A phenylalanine sits at the centre of the site, on a helix of the target whose exposed face is unusually greasy. The target is a DUF6922 domain-containing protein from Spirosomataceae, and the binder is a nanobody of 120 residues. Every structure and every effect on binding described here is computed by a structure prediction model, not measured.

Target sequence: MSSVRNKRPNISKKAFWDVDFEKIDFEKKSIFVIDKVFNYGSFDEQIEVIKFYGVERIKHDLVQISYFRKPVFAFVTSFFNLDKSSFKAYQRRQKSELWNY

Starting binder sequence: QVQLVETGGGLVQAGGSLRLSCAASGNISSINVMGWFRQAPGKQRELVAAITRGGETNYADSVKGRFTISRDNTKGSVYLQMNSLKPEDTAVYYCAAISFDDRLELFQYWGRGTQVTVSS

A model of the two together, with the target as the first chain:
């Protein structure tokens, strides 16, 4: 446990083009942060977010995200060895004829 | 734990090819992802390519279509085939591995790096 309370993960604002990055509550908005970083951030930034939240919280939050880009979804499920059927994003795509996972 | 050893770096003319290899030893069954990063002088380290145990890949945009990562899970080896090399690819290339321990903590392992130099 860090003796300094880490206020935010060591990431850039690139993935957060649509909000005020300095005002993000990284503690309460984990699903939003994870969504942005995994869909639009670099691999190094994804690792920093995993370190910040911890693997267990990351895995729990990932399945709640409503949308992943197809290459991102494939990598993330394989990376964490997660069942595709547990993902909200996958369940939504199964109901949409536009996707066809 | 996990030790990583890179081979295959060297000097090559632009347009040429190189194949990098990385051998992992130790507890290789715990490795979730292996990959390659590179760092040019004065620049931040960047992802080149990563591959999961299940074979899913992630490439930097700058290398897509030119580089191919592959993995032998049995040997704990990862390979990077680099084609159509450009002077901009000049860097030290590092093999990396990521594992999760029993406490779900993430560990990163790094090789010592191998120099790739692409002359114009």
């Amino acid at each position: 446990m860090s003796s300094v309370r880490n206020k935010r993960p060591n990431i850039s604002k690139k993935a957060f083009w649509d909000v005020d990055f300095e005002k993000i509550d990284f503690e309460k908005k984990s699903i939003f942060v994870i969504d942005k970083v995994f869909n639009y951030g670099s691999f190094d930034e994804q690792i920093e977010v995993i370190k910040f939240y911890g693997v267990e919280r990351i895995k729990h939050d990932l399945v709640q995200i409503s949308y992943f880009r197809k290459p991102v979804f494939a990598f993330v499920t394989s990376f964490f060895n997660l069942d595709k059927s547990s993902f909200k994003a996958y369940q939504r795509r199964q109901k949409s004829e536009l996707w066809n996972y | 734990q996990v030790q990583l050893v890179e081979t295959g770096g060297g000097l090559v003319q632009a347009g040429g090819s190189l194949r990098l290899s990385c051998a992992a030893s130790g507890n290789i069954s715990s490795i979730n992802v292996m990959g390659w990063f590179r760092q040019a002088p004065g620049k931040q380290r960047e992802l080149v390519a990563a591959i999961t145990r299940g074979g899913e890949t992630n490439y930097a945009d700058s290398v897509k279509g030119r580089f191919t990562i592959s993995r032998d899970n049995t040997k704990g080896s990862v390979y990077l085939q680099m084609n159509s090399l450009k002077p901009e690819d000049t860097a030290v290339y590092y093999c990396a591995a990521i594992s999760f321990d029993d406490r779900l903590e993430l560990f990163q392992y790094w090789g010592r790096g191998t120099q790739v130099t692409v002359s114009s």

Residues are numbered sequentially along each chain, so binder numbers do not follow an antibody scheme. The central phenylalanine is target Phe79. In the starting model it meets binder Val33 (CDR1), Thr52 (CDR2), and Ile98 and Phe100 (CDR3). Around it lie target Phe43, Ile47, Ile50, Val55, Phe75 and Phe80, a mostly hydrophobic surface. Polar and charged groups edge this surface: Asp44, Lys51, Glu56, Lys59 and Ser78. The starting binder is the first template, and each mutant is compared with the template current at that point.

## Mutant 1: position 104

With glycine in place of Leu104 introduced, the predicted affinity of the binder for the target rises. Leu104, in CDR3, rests against target Val55 and Glu56; Gly104 keeps only a slight contact with Val55. Elsewhere, binder Asn32 gains contact with target Phe79. A likely reason is that a bulky greasy side chain suits charged Glu56 poorly. This mutant becomes the template.

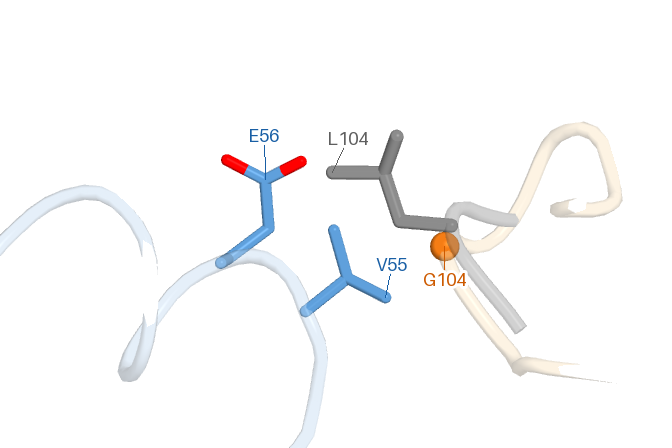
Glycine (orange) in place of binder Leu104 (gray), with target Val55 and Glu56 in blue. Here and below, any dashes link polar atoms that lie close in one sampled model; a bond that most other predictions lack is treated as absent in the text.

## Mutant 2: position 106

After asparagine in place of Leu106, the predicted affinity for the target is far lower. Leu106, in CDR3, lies against target Ile47, Ile50 and Lys51. The model finds no reliable placement for the mutant, so its new contacts are unknown. The loss probably reflects polarity: an amide replaces a hydrophobic side chain beside two isoleucines. The template is unchanged.

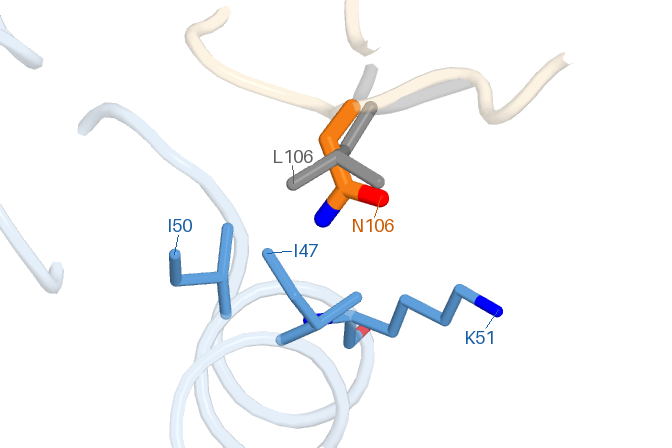
Asparagine in place of binder Leu106, laid onto the earlier pose near target Ile47, Ile50 and Lys51.

## Mutant 3: positions 32 and 104

Predicted affinity annotation (tryptophan in place of Asn32, serine in place of Gly104): a large decline from the running best. In the template, Asn32 of CDR1 touches target Phe79, while Gly104 only grazes Val55. Neither new side chain is placed dependably. Tryptophan is much larger than asparagine and may not fit beside Phe79, but the two changes come together and the blame cannot be divided. The template stays.

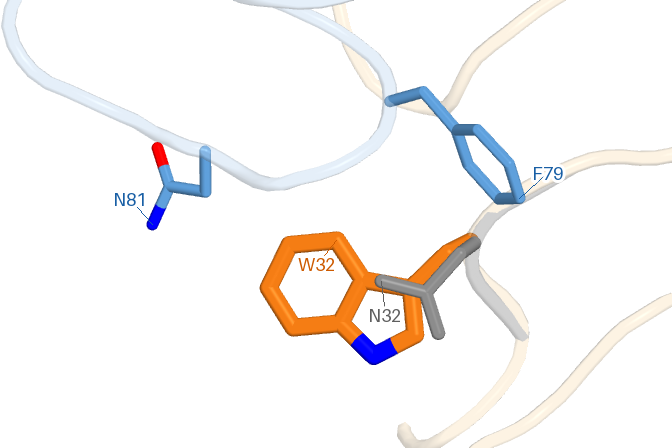
Tryptophan in place of binder Asn32, laid onto the earlier pose near target Phe79 and Asn81.

## Mutant 4: positions 52 and 100

Looking at serine in place of both Thr52 and Phe100, the predicted binding verdict is strongly unfavorable. Thr52, in CDR2, touches target Phe75, Ser78 and Phe79 and hydrogen-bonds to Ser78. Phe100, in CDR3, covers Val55, Phe79 and Phe80. The mutant's binding mode is uncertain. Both changes remove hydrophobic surface, which plausibly weakens the fit, though their shares remain unknown. The template is retained.

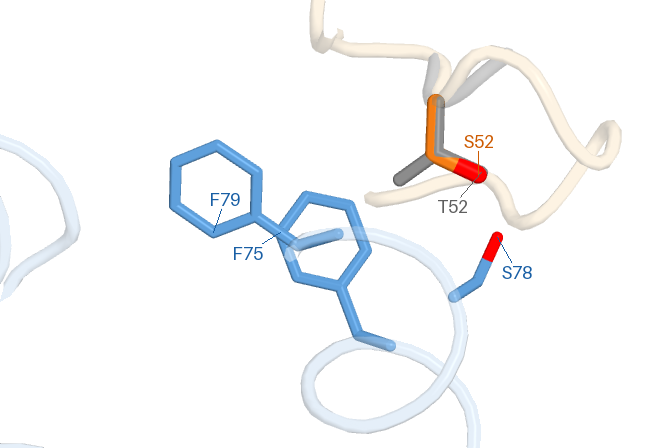
Serine in place of binder Thr52, laid onto the earlier pose near target Phe75, Ser78 and Phe79.

## Mutant 5: position 105

With tyrosine in place of Glu105 introduced, the predicted affinity of the binder for the target falls. Residue 105, in CDR3, has no steady contact with the target before or after the change. The only recorded difference is elsewhere: binder Gln108 no longer touches target Ile47. That small loss does not clearly account for the decline, and the cause stays open. The template does not change.

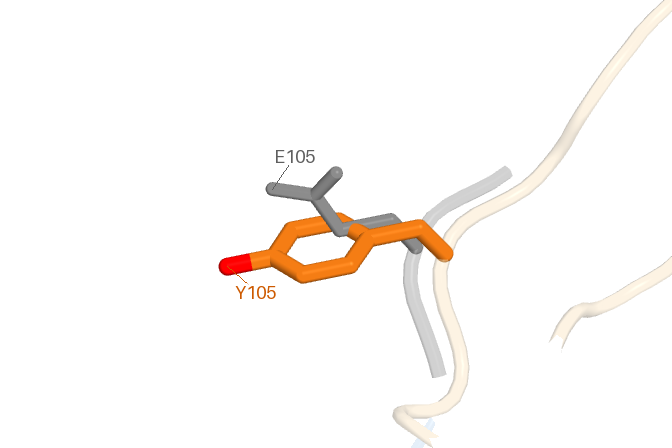
Tyrosine in place of binder Glu105, with no target residue close enough to be drawn.

## Mutant 6: position 108

After glutamate in place of Gln108, the predicted affinity for the target is about the same. Gln108, in CDR3, touches target Ile47 and hydrogen-bonds to Lys51. Glu108 gives up Ile47 but lies against Lys51 and forms a salt bridge with it. The opposite charges suit each other, and this gain may simply offset what is lost. With no clear advantage, the change is not carried forward.

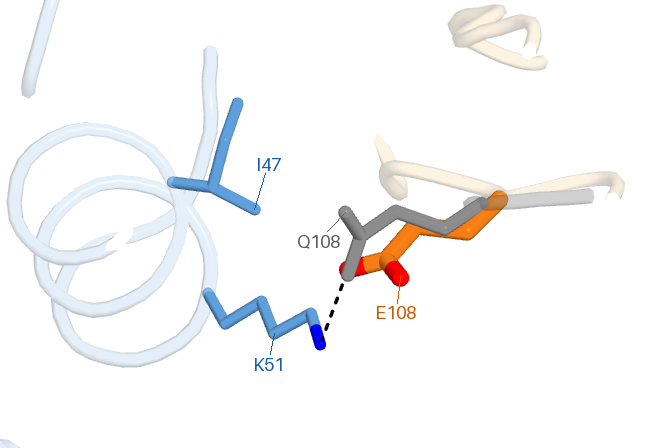
Glutamate in place of binder Gln108, with target Ile47 and Lys51.

## Mutant 7: positions 54 and 98

Predicted affinity annotation (glutamine in place of Gly54, threonine in place of Ile98): a large decline from the running best. Gly54, in CDR2, only brushes target Ser78. Ile98, in CDR3, lies among Phe43, Ile47 and Phe79. No dependable arrangement emerges for the mutant. Threonine is more polar than isoleucine, a plausible handicap in that greasy setting, but the added bulk at position 54 could also matter. The template stands.

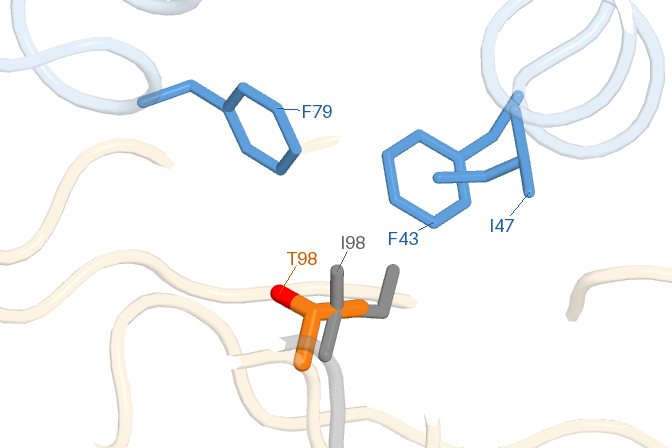
Threonine in place of binder Ile98, with target Phe43, Ile47 and Phe79.

## Mutant 8: position 106

Looking at tyrosine in place of Leu106, the predicted binding verdict is strongly unfavorable. The template's leucine again starts from contacts with target Ile47, Ile50 and Lys51, and the model cannot settle the tyrosine there. Tyrosine is larger than leucine and carries a polar hydroxyl; either feature may disturb the fit against the isoleucines. The template keeps Leu106.

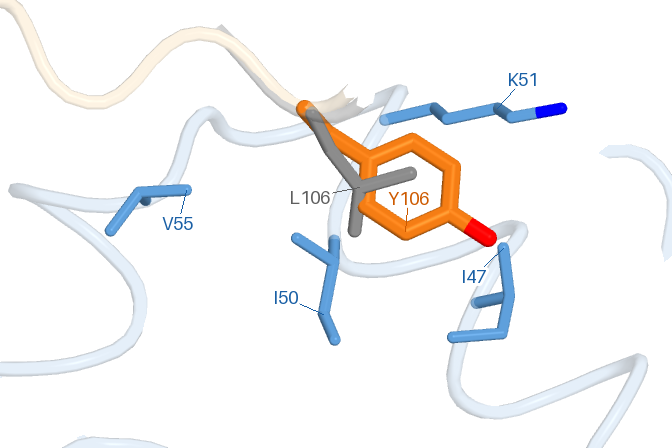
Tyrosine in place of binder Leu106, laid onto the earlier pose near target Ile47, Ile50, Lys51 and Val55.

## Mutant 9: positions 56 and 98

With histidine in place of Glu56 and methionine in place of Ile98 introduced, the predicted affinity of the binder for the target falls sharply. Glu56, in CDR2, touches target Ala74 and Ser78; Ile98 touches Phe43, Ile47 and Phe79. The mutant's contacts cannot be read with confidence. Methionine is still hydrophobic, so lost greasiness at position 98 is not an obvious explanation, and the pair leaves the cause unresolved. The template remains.

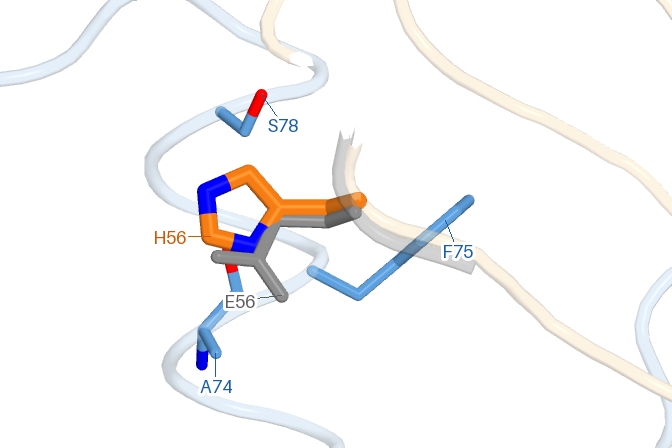
Histidine in place of binder Glu56, with target Ala74, Phe75 and Ser78.

## Mutant 10: position 52

After aspartate in place of Thr52, the predicted affinity for the target is far lower. Thr52 combines contacts to target Phe75, Ser78 and Phe79 with a hydrogen bond to Ser78. For Asp52 the model offers no trustworthy pose. This change stands alone, so the loss belongs to position 52; a negative charge beside two phenylalanines is the likely problem. Thr52 stays in the template.

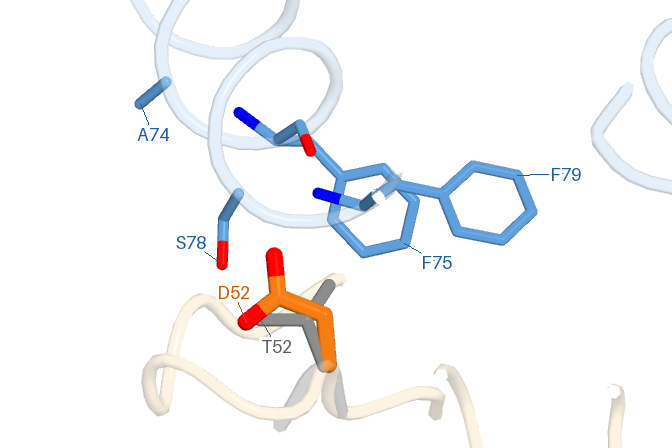
Aspartate in place of binder Thr52, laid onto the earlier pose near target Ala74, Phe75, Ser78 and Phe79.

## Mutant 11: positions 54 and 108

Predicted affinity annotation (glutamine in place of Gly54, tyrosine in place of Gln108): a large decline from the running best. Gly54 makes only slight contact with target Ser78, while Gln108 touches Ile47 and hydrogen-bonds to Lys51. The placement of both replacements is unclear. Each is bulkier than the residue it replaces, which may strain the fit, but neither can be singled out. The template is kept.

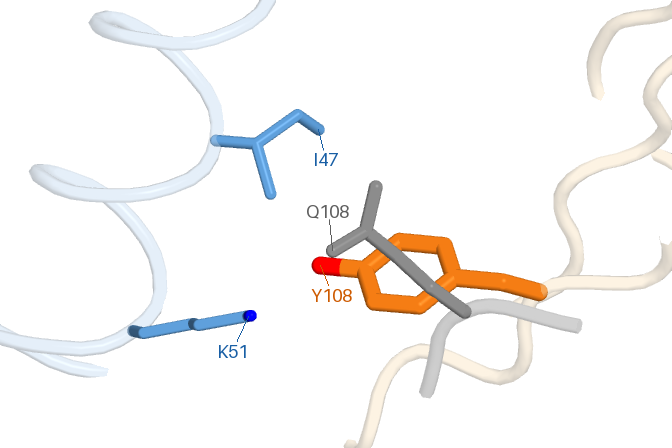
Tyrosine in place of binder Gln108, with target Ile47 and Lys51.

## Mutant 12: position 56

Looking at arginine in place of Glu56, the predicted binding verdict is unfavorable. Glu56 touches target Ala74 and Ser78; Arg56 keeps both and adds Phe75. Away from the change, binder Gln108 loses its contact with Ile47. The local contacts therefore do not explain the decline. Reversal of the side chain's charge is a possible factor, no more. Glu56 remains in the template.

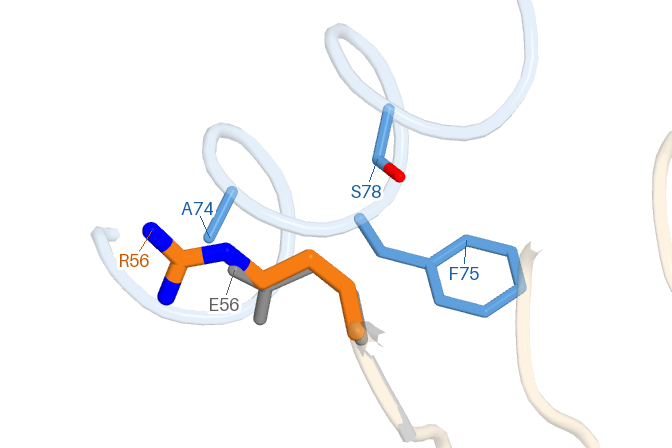
Arginine in place of binder Glu56, with target Ala74, Phe75 and Ser78.

## Mutant 13: positions 50 and 52

With proline in place of Ala50 and glutamine in place of Thr52 introduced, the predicted affinity of the binder for the target falls sharply. Both positions are in CDR2: Ala50 touches target Phe75, and Thr52 reaches Phe75, Ser78 and Phe79. The mutant has no well-defined pose. Proline restricts the backbone and glutamine is longer than threonine, so either may upset the loop. The template is unaltered.

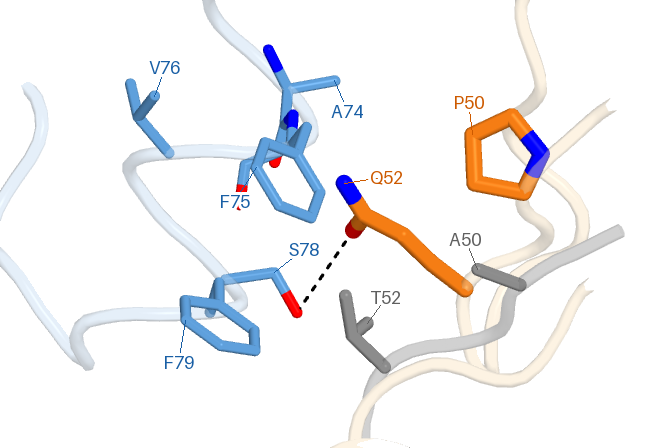
Glutamine in place of binder Thr52 and proline in place of Ala50, with target Ala74, Phe75, Val76, Ser78 and Phe79.

## Mutant 14: position 100

After histidine in place of Phe100, the predicted affinity for the target is far lower. Phe100 rests against target Val55, Phe79 and Phe80, and the model cannot position His100 reliably. Histidine is aromatic too, but much more polar, so the likely deficit is hydrophobic character. The template retains Phe100.

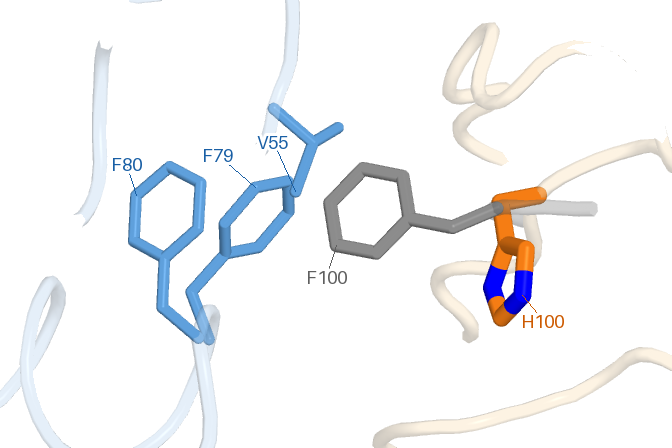
Histidine in place of binder Phe100, with target Val55, Phe79 and Phe80.

## Mutant 15: positions 100 and 104

Predicted affinity annotation (isoleucine in place of Phe100, asparagine in place of Gly104): improvement over the running best. Ile100 keeps all three of phenylalanine's contacts, with target Val55, Phe79 and Phe80. Asn104 lies against Val55 and hydrogen-bonds to Lys59, where glycine has no side chain to offer. Binder Leu106 loses Ile47 but keeps Ile50. The new polar contact plausibly helps, though the gain belongs to the pair. This mutant becomes the template.

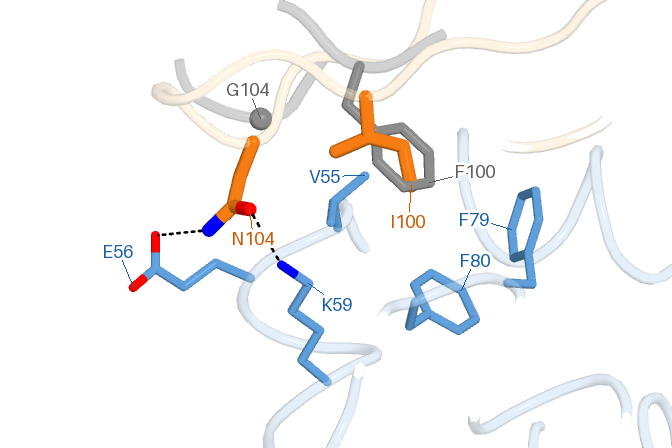
Isoleucine in place of binder Phe100 and asparagine in place of Gly104, with target Val55, Glu56, Lys59, Phe79 and Phe80.

## Mutant 16: positions 32 and 106

Looking at aspartate in place of Asn32 and phenylalanine in place of Leu106, the predicted binding verdict is strongly unfavorable. In the new template, Asn32 touches target Phe79 and its side chain hydrogen-bonds to that residue's backbone; Leu106 lies against Ile50. Neither replacement is modelled with confidence. Aspartate brings a charge and phenylalanine more bulk, and this mutant cannot separate them. The template holds.

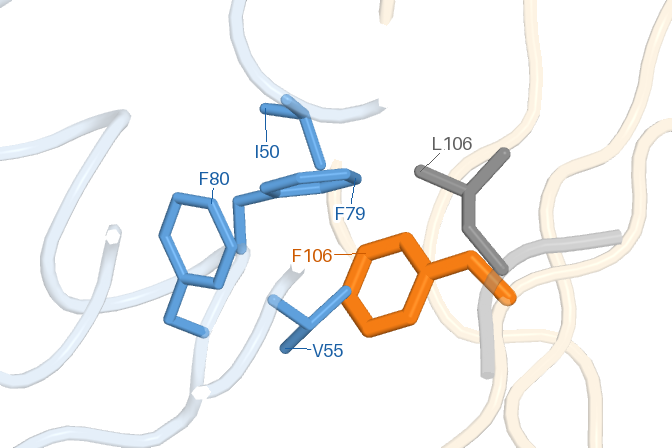
Phenylalanine in place of binder Leu106, laid onto the earlier pose near target Ile50, Val55, Phe79 and Phe80.

## Mutant 17: position 32

With aspartate in place of Asn32 introduced, the predicted affinity of the binder for the target falls sharply. This is the same aspartate, now alone, so it is enough to cause a large loss by itself. The two side chains are close in size, which points to the negative charge as the likely fault beside Phe79. The effect of Phe106 remains unknown. Asn32 stays.

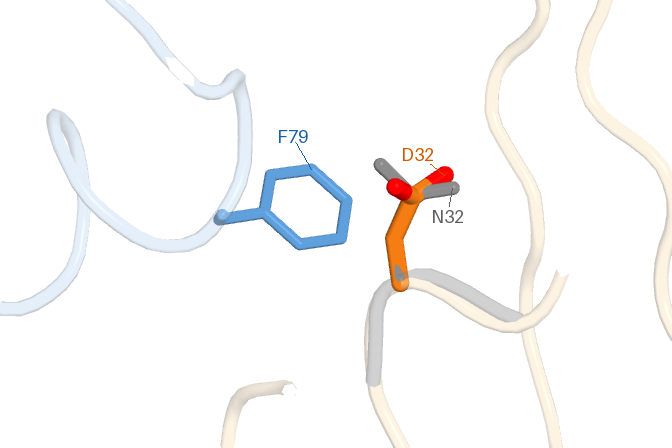
Aspartate in place of binder Asn32, laid onto the earlier pose near target Phe79.

## The best design and what the target wants

The best design overall is the mutant with Ile100 and Asn104. It differs from the starting binder only at those two positions, and its predicted affinity is far higher than the start's. The model holds its interface with moderate confidence.

Final binder sequence: QVQLVETGGGLVQAGGSLRLSCAASGNISSINVMGWFRQAPGKQRELVAAITRGGETNYADSVKGRFTISRDNTKGSVYLQMNSLKPEDTAVYYCAAISIDDRNELFQYWGRGTQVTVSS

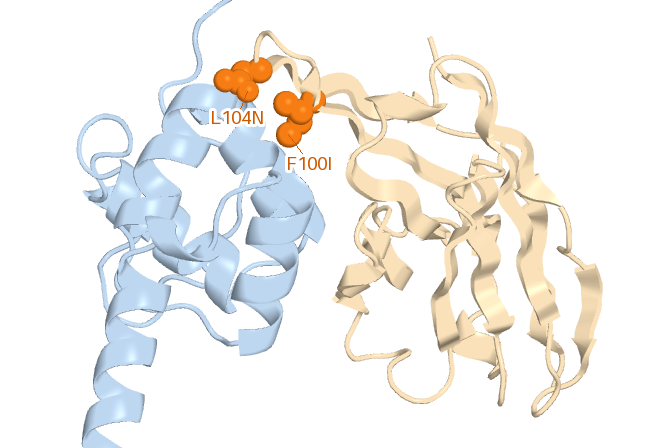
The whole final complex, with the target pale blue, the binder pale orange, and the side chains that differ from the start as orange spheres.

The predictions favor a binder that covers the target's phenylalanine-rich helical face with neutral, well-fitted side chains and keeps its polar groups for the edge. In CDR3, position 100 needs a hydrophobic side chain against Val55, Phe79 and Phe80: isoleucine serves within the best pair, while histidine alone fails badly. Position 106 favors leucine near Ile50; asparagine and tyrosine each lose heavily, and phenylalanine is tested only alongside a damaging change. Ile98 is best left in place, although both of its replacements come with a second change.

Around Phe79 and Ser78, the predictions favor Asn32 in CDR1 and Thr52 in CDR2, both small, neutral and able to hydrogen-bond. Aspartate alone is very costly at either position. Glu56 is preferred to arginine, for reasons the contacts do not show. Gly54 and Ala50 are safest unchanged, but their replacements are never tested alone.

At the polar edge, position 104 does better without leucine, and asparagine there can reach Lys59, though its own contribution is not isolated. Position 108 tolerates glutamine or glutamate facing Lys51. The main things to avoid are negative charge beside the phenylalanines, polar replacements in the greasy CDR3 contacts, and the assumption that a residue without target contacts is free to change: tyrosine at position 105 also lowers the predicted affinity.